# Nanobody design against a Pseudomonas DUF1652 domain-containing protein

Target, a DUF1652 domain-containing protein from unclassified Pseudomonas: MFLSALELRNIIESSFLPKRCQCTLSPDLSMTVKVYSDRETDHLDLFVTGIDAQRLNGCREIKELLVGLRSDLEHHVIEHPYSSKSKAH

Starting nanobody, numbered sequentially along the chain: QVQLQESGGGLVQAGGSLRLSCTVSGRTSSKSELGWFRQAAGKGREFVAAMIEFLDLTYHTDSVKGRFTISKDSAKNTMYLQMNSLKPEDTAVYYCAHHSFSSPGPLSEDSMNWGQGTQVTVSS

The two are predicted to dock like this:
């Protein structure tokens, strides 16, 4: 039910291994996810902003986030603000 | 300390099946990830599949999706990788790995606990 900010970050970051992933949380509880290329550079494969961490309060919400982020990565949607209904193309 | 022991590797013909086991011992928590990685000769270690038990959540790399299934027997504290429709390209040393979500540092290959590996060889 309740995850610490550290635990939530680790869950999100682990889902993209071996790619390097940086998940950060701002003071207003807006979360940003960066997924870097495997090519040893600081190129981003994914940069999603505006994730409302307060709404990530259950397994379903966390699963939906992860599925959406992985879909965005797969479809090469590199940079966008987050939408919980992101029918990602 | 978490200790991981892989078993079940071997030689199998293409199209065959193997089931790998990873027995986990030592101090663990439910807020952790268990996974399978593999390393072919001369290549880097690549992700195969992982699970986060308390979320009932699994991931597979695309090349094994539909062929490999990750599962766990909690009573035996053993994770499995069922490998079906094996191809010569699946030949590698397979490692199980563990990571706690309570760890304060960034996640990387170096922050994970690794088993010693089990060889899988798929002949044509």
């Amino acid at each position: 039910m309740f995850l610490s900010a550290l635990e939530l970050r680790n869950i999100i970051e682990s889902s993209f291994l071996p790619k390097r992933c940086q998940c950060t949380l701002s003071p207003d509880l807006s979360m940003t996810v960066k997924v870097y290329s495997d090519r040893e550079t600081d190129h981003l494969d994914l940069f999603v902003t505006g994730i409302d961490a307060q709404r990530l309060n259950g397994c379903r919400e966390i699963k939906e986030l992860l599925v959406g982020l992985r879909s965005d990565l797969e479809h090469h949607v590199i940079e966008h603000p987050y939408s919980s209904k992101s029918k990602a193309h | 300390q978490v200790q991981l022991q892989e078993s079940g590797g071997g030689l199998v013909q293409a199209g065959g099946s193997l089931r790998l086991s990873c027995t986990v011992s030592g101090r663990t928590s439910s807020k952790s990830e268990l996974g399978w990685f593999r390393q072919a000769a001369g290549k880097g270690r690549e992700f195969v599949a992982a699970m986060i038990e308390f979320l009932d959540l699994t991931y597979h790399t695309d090349s094994v999706k539909g062929r490999f299934t990750i599962s766990k027997d909690s009573a035996k504290n053993t994770m499995y990788l069922q490998m079906n429709s094996l191809k010569p390209e699946d030949t590698a040393v397979y490692y199980c790995a563990h990571h706690s979500f309570s760890s304060p540092g960034p996640l990387s290959e170096d922050s994970m606990n690794w088993g010693q590996g089990t060889q899988v060889t798929v002949s044509s």

All structures and binding effects here are model predictions, and experiments might show something different.

## Around the target's N10, S14 and C59

The binder's S103, in CDR3, makes a backbone hydrogen bond with the target's N10. What does S103→N do to binding, with the starting design as the baseline?

Result: Predicted binding becomes stronger, and this mutant becomes the baseline. N103 keeps the same bond. Elsewhere, the binder's F47 meets target L17 and its D56 gains a salt bridge to target K63, so the benefit may be indirect.

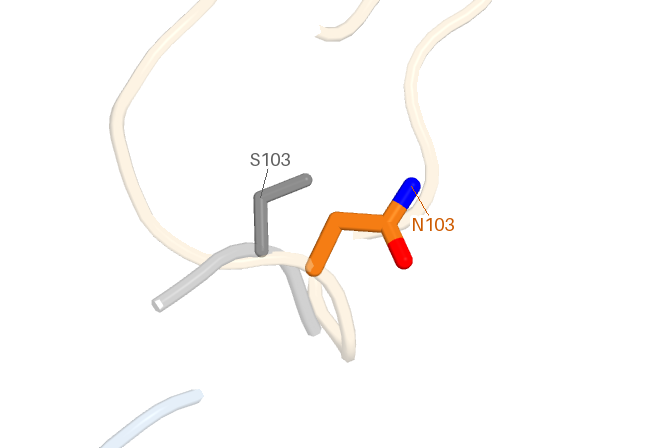
The S103→N site, with the old side chain gray and the new one orange; target residues, blue in close-ups, are too distant to appear. Each close-up shows one of several predicted models, with close polar atoms joined by dashes; only those that persist from model to model count as bonds in the text.

In the binder's CDR2, F54 rests against target L3, I11 and C59, while Y59 lies on S14 and S15 and hydrogen-bonds to the S14 backbone. Does the F54→V + Y59→Q mutant retain less affinity than the baseline?

Result: Yes, it is predicted to retain less, and is dropped. The binder adopts a different pose, with V54 on target E7 and I11 and Q59 against G58 through E61. Losing both rings may unseat the original arrangement, but neither substitution can be blamed alone.

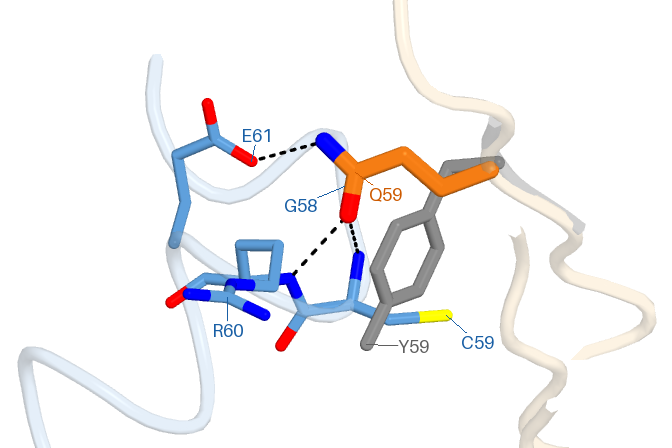
Y59→Q near target G58, C59, R60 and E61, with the old binder laid onto the new pose.

The binder's E33, in CDR1, hydrogen-bonds to target S14. Does E33→L raise, lower or preserve binding?

Result: It raises predicted binding greatly and is carried forward. L33 nestles against target S14 and L17, and the binder's I52 and Y59 gain contacts with S15 and L17, respectively. This patch probably suits a nonpolar side chain better than a carboxylate, which is costly to strip of water.

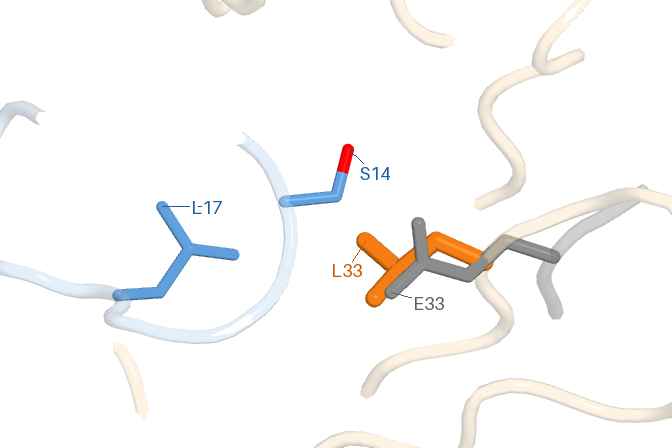
E33→L beside target S14 and L17.

## The helical face from E7 to K63

The binder's L55, in CDR2, leans on target C59 and I62 and makes a backbone hydrogen bond with K63. Does L55→T reduce binding?

Result: No, predicted binding holds, and the baseline stays. T55 keeps the backbone bond and rests on K63 instead of C59 and I62. The leucine's nonpolar contacts appear replaceable.

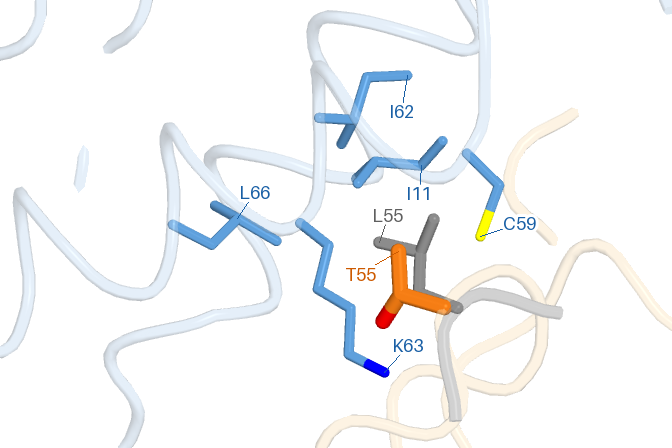
L55→T among target I11, C59, I62, K63 and L66.

The binder's D56, in CDR2, has a backbone hydrogen bond with target K63. Its F101, in CDR3, has one with N10 and covers N10, I11 and S14. Is binding tighter or looser after D56→E + F101→I?

Result: Much looser in the model, so the pair is discarded. E56 only grazes K63, while I101 keeps its backbone bond but sits against E7 and I11. A branched side chain may replace the flat ring poorly, though this mutant cannot separate the two substitutions.

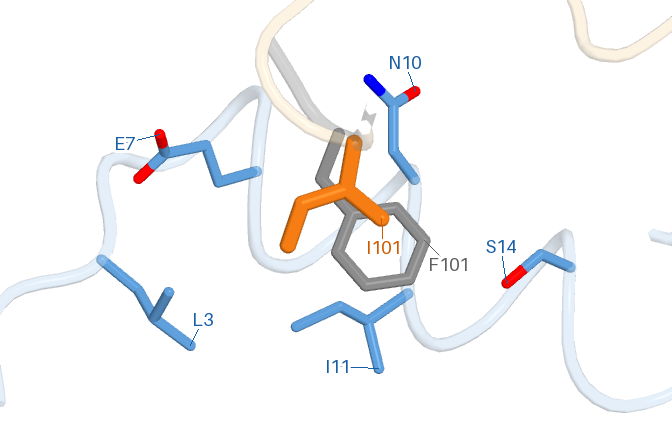
F101→I near target L3, E7, N10, I11 and S14.

In the baseline, the binder's F54 touches target M1, L3, I11 and C59. What consequence does F54→S have for binding?

Result: Essentially none is predicted, and F54 stays. Serine makes only faint contact with M1, I11 and C59, suggesting that the ring adds little despite its neighbours. That also casts suspicion on Y59→Q in the earlier pose change, without proving it responsible.

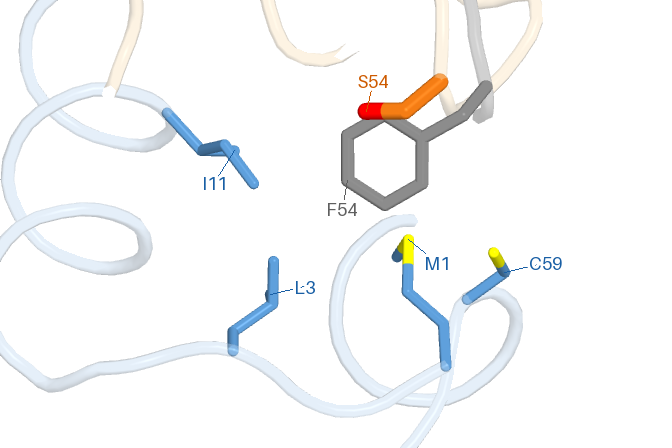
F54→S near target M1, L3, I11 and C59.

## CDR3 and the target's N10

The binder's S30, in CDR1, has no lasting target contact, and its H99, in CDR3, hydrogen-bonds to target N10. Does the S30→D + H99→Y mutant retain less affinity than the baseline?

Result: No, it is predicted to hold more, and both substitutions enter the baseline. Y99 hydrogen-bonds to N10 and also lies against it, while D30 stays clear of the target. The larger ring is a plausible source of the gain, but neither substitution is tested alone.

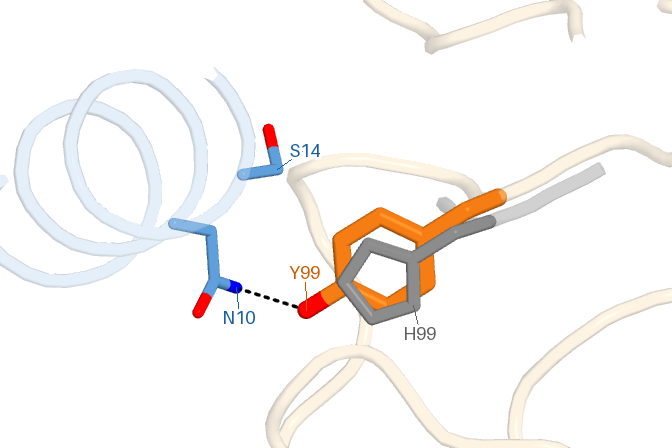
H99→Y beside target N10 and S14.

The binder's M112, in CDR3, makes no persistent contact with the target in this baseline. Does M112→F raise, lower or preserve binding?

Result: It lowers predicted binding and is not kept. F112 makes no persistent contact either, but the binder's F101 loses its backbone bond with target N10, and Y99 no longer lies against that residue. The substitution may act indirectly by shifting the loop.

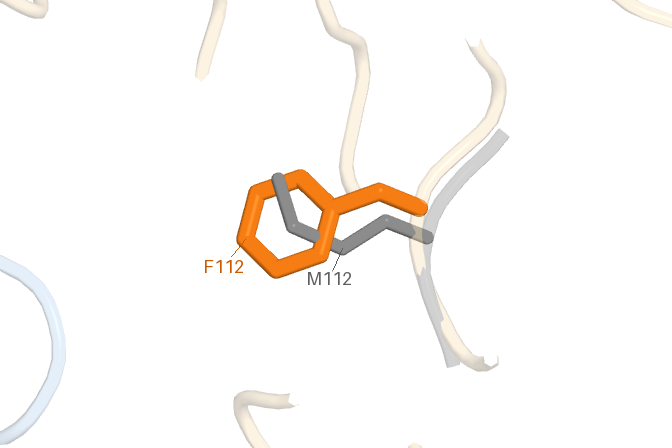
The M112→F site, with no target residue close enough to draw.

The binder's G105, also in CDR3, just brushes target N10. Does G105→S reduce binding?

Result: No, computed binding holds, and the baseline is unchanged. S105 brushes N10 just as lightly. The loop apparently has room for a small side chain here but gains nothing from it.

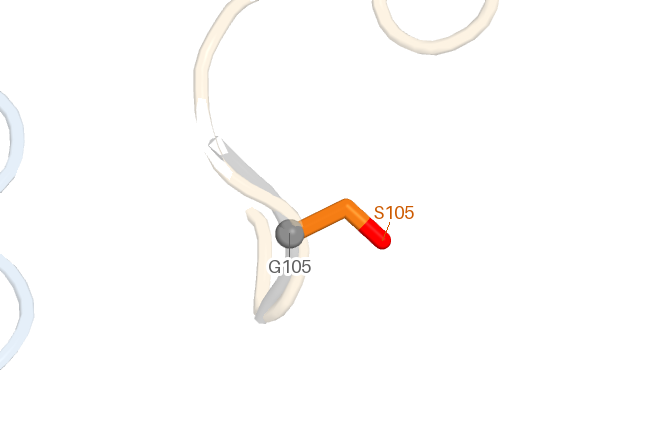
The G105→S site, with no target residue within drawing range.

The binder's Y99 both rests on target N10 and hydrogen-bonds to it. Tighter or looser binding after Y99→E?

Result: Far looser, the model predicts, so Y99 stays. E99 has no stable contact with the target. Histidine and tyrosine both reach N10, which suggests that this position wants a ring able to hydrogen-bond; a negative charge may also be unwelcome.

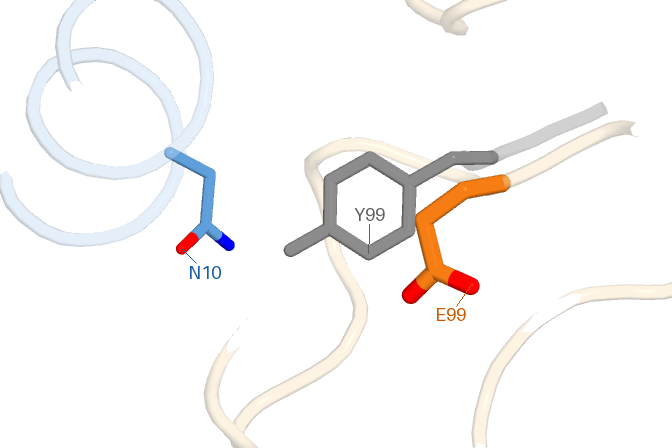
Y99→E near target N10.

The binder's F101 now lies against target N10 and I11 and keeps its backbone bond with N10. What consequence does F101→N have for binding?

Result: Predicted binding becomes much weaker, and the mutant is set aside. N101 keeps the same partners, although the binder's L57 and Y59 lose touch with target L66 and L17, respectively. A small polar amide probably covers nonpolar I11 poorly, even while touching it.

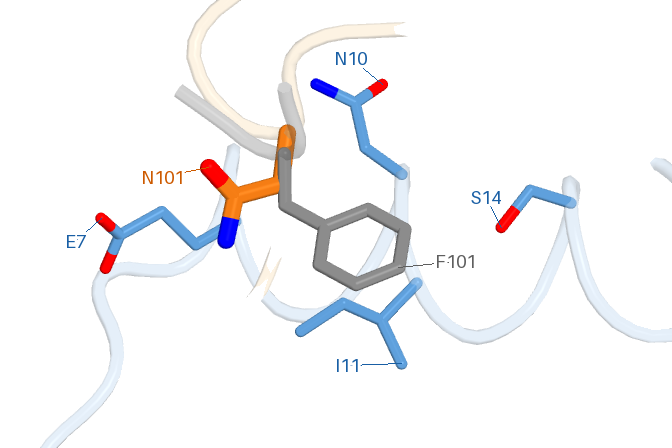
F101→N among target E7, N10, I11 and S14.

Starting again from the binder's F101 on target N10 and I11, does the F101→L mutant retain less affinity than the baseline?

Result: Yes, its predicted affinity is lower, though the loss is smaller than with asparagine. F101 stays. Leucine keeps the same contacts, so these alone do not explain the drop. Together with the isoleucine and asparagine mutants, it suggests that nonpolar character helps but a broad aromatic ring fits best.

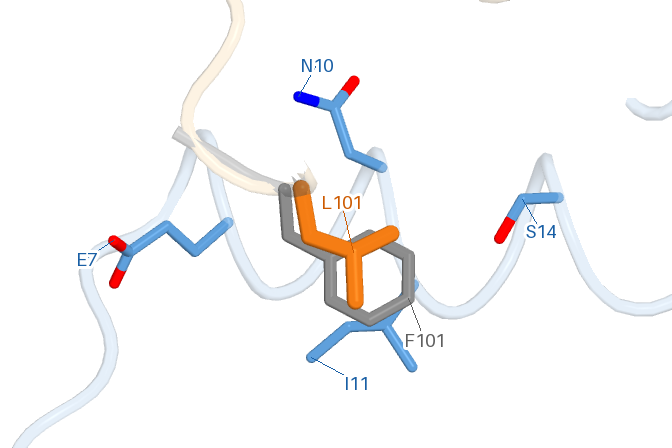
F101→L among target E7, N10, I11 and S14.

## CDR2 near K63 and the edge of CDR3

The binder's L55 sits against target C59 and I62, with a backbone bond to K63. Does L55→Y raise, lower or preserve binding?

Result: It lowers modelled binding and is not adopted. Y55 keeps those contacts and reaches target I11, but the binder's F54 loses I11 and its D56 loses the backbone bond with K63. Since the smaller threonine is tolerated, tyrosine probably crowds its neighbours.

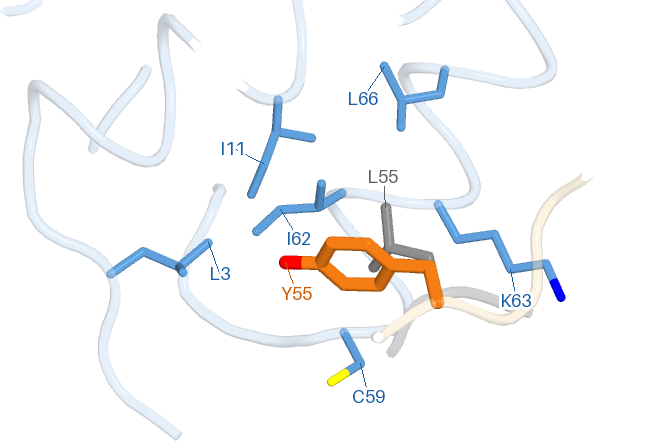
L55→Y among target L3, I11, C59, I62, K63 and L66.

The binder's D56 meets target K63 through a backbone hydrogen bond. Does D56→R reduce binding?

Result: No, binding is predicted to hold, and D56 stays. R56 keeps the bond despite the reversed charge beside a lysine. The contact seems to depend on backbone position more than on charge.

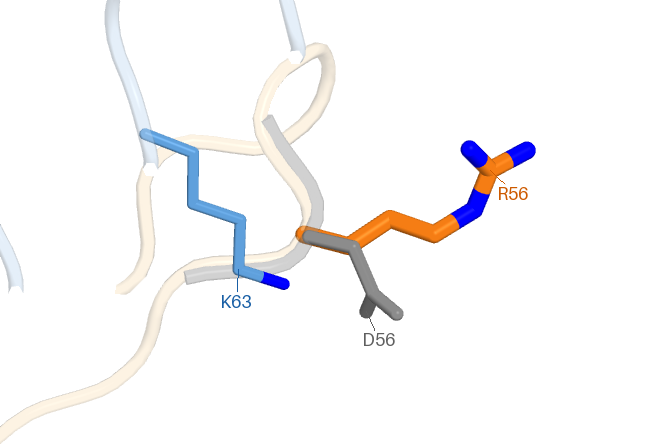
D56→R beside target K63.

The binder's F54 now rests on target I11 and C59. Is binding tighter or looser after F54→I?

Result: Neither, really, by the prediction, so the baseline stands. I54 only skims L3, I11 and C59. As with serine, close contact at this position appears dispensable.

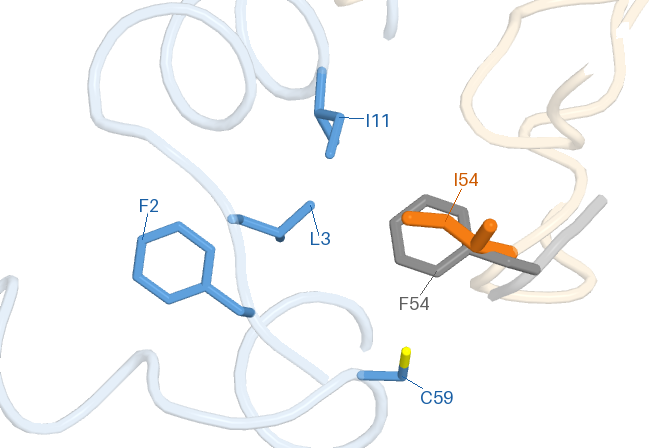
F54→I near target F2, L3, I11 and C59.

In the binder's CDR3, G105 lightly touches target N10 and M112 has no regular partner. What consequence does G105→S + M112→F have for binding?

Result: Predicted binding is about unchanged, and the pair is not kept. S105 drifts from N10, and F112 grazes target L17. Serine may let the loop accommodate the phenylalanine that is unfavorable alone, but these faint contacts do not explain how.

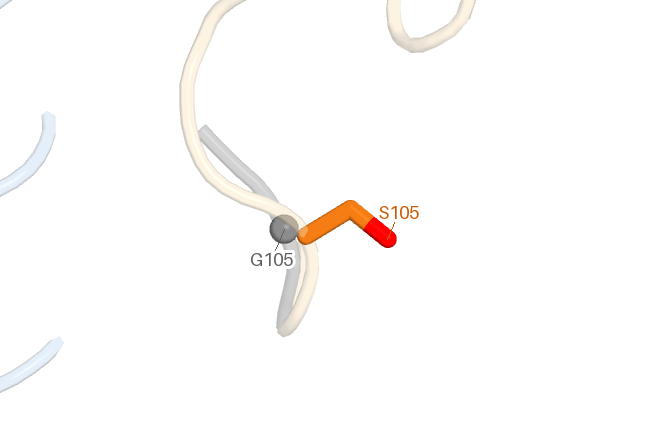
The G105→S site in the double mutant, with no target residue near enough to show.

The binder's D56 still has its backbone bond with target K63. Does the D56→Q mutant retain less affinity than the baseline?

Result: No, it is expected to retain about the same, and D56 stays. Q56 keeps the bond, although the binder's L55 loses its own with K63 and its framework K65 loses a salt bridge to target E74. Tolerance of both glutamine and arginine points to F101→I as the likelier problem in D56→E + F101→I, though glutamate is never tested alone.

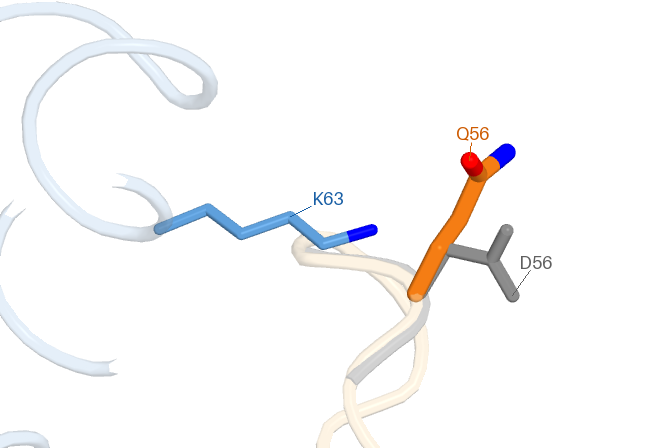
D56→Q beside target K63.

## What this target wants from a binder

The best design carries S30→D + E33→L + H99→Y + S103→N. It is predicted to bind far better than the start, with a confidently modelled interface.

Final sequence: QVQLQESGGGLVQAGGSLRLSCTVSGRTSDKSLLGWFRQAAGKGREFVAAMIEFLDLTYHTDSVKGRFTISKDSAKNTMYLQMNSLKPEDTAVYYCAHYSFSNPGPLSEDSMNWGQGTQVTVSS

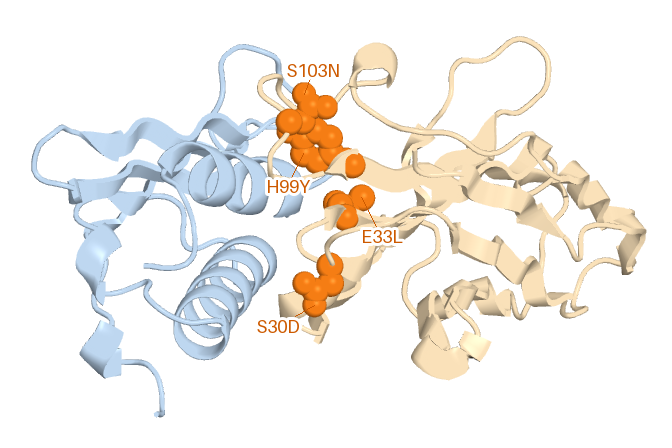
The final complex, with the target pale blue, the binder pale orange and the side chains that differ from the start as orange spheres.

The predictions favor a binder that grips the target's helix at N10, I11 and S14. They favor phenylalanine at binder position 101 to cover N10 and I11, a hydrogen-bonding ring such as tyrosine at 99, and nonpolar leucine at 33 against S14. Asparagine at 103 also helps, for less clear reasons. Binder Y59 lies across target S15, L17 and R70 and seems worth keeping, although it is only changed in a pair.

Near target C59 and K63, the predictions are more permissive. Binder position 54 accepts serine or isoleucine, 55 accepts threonine, and 56 accepts arginine or glutamine, all without a gain. They disfavor glutamate at 33 or 99, a smaller non-aromatic side chain at 101, bulky tyrosine at 55, and phenylalanine on its own at 112.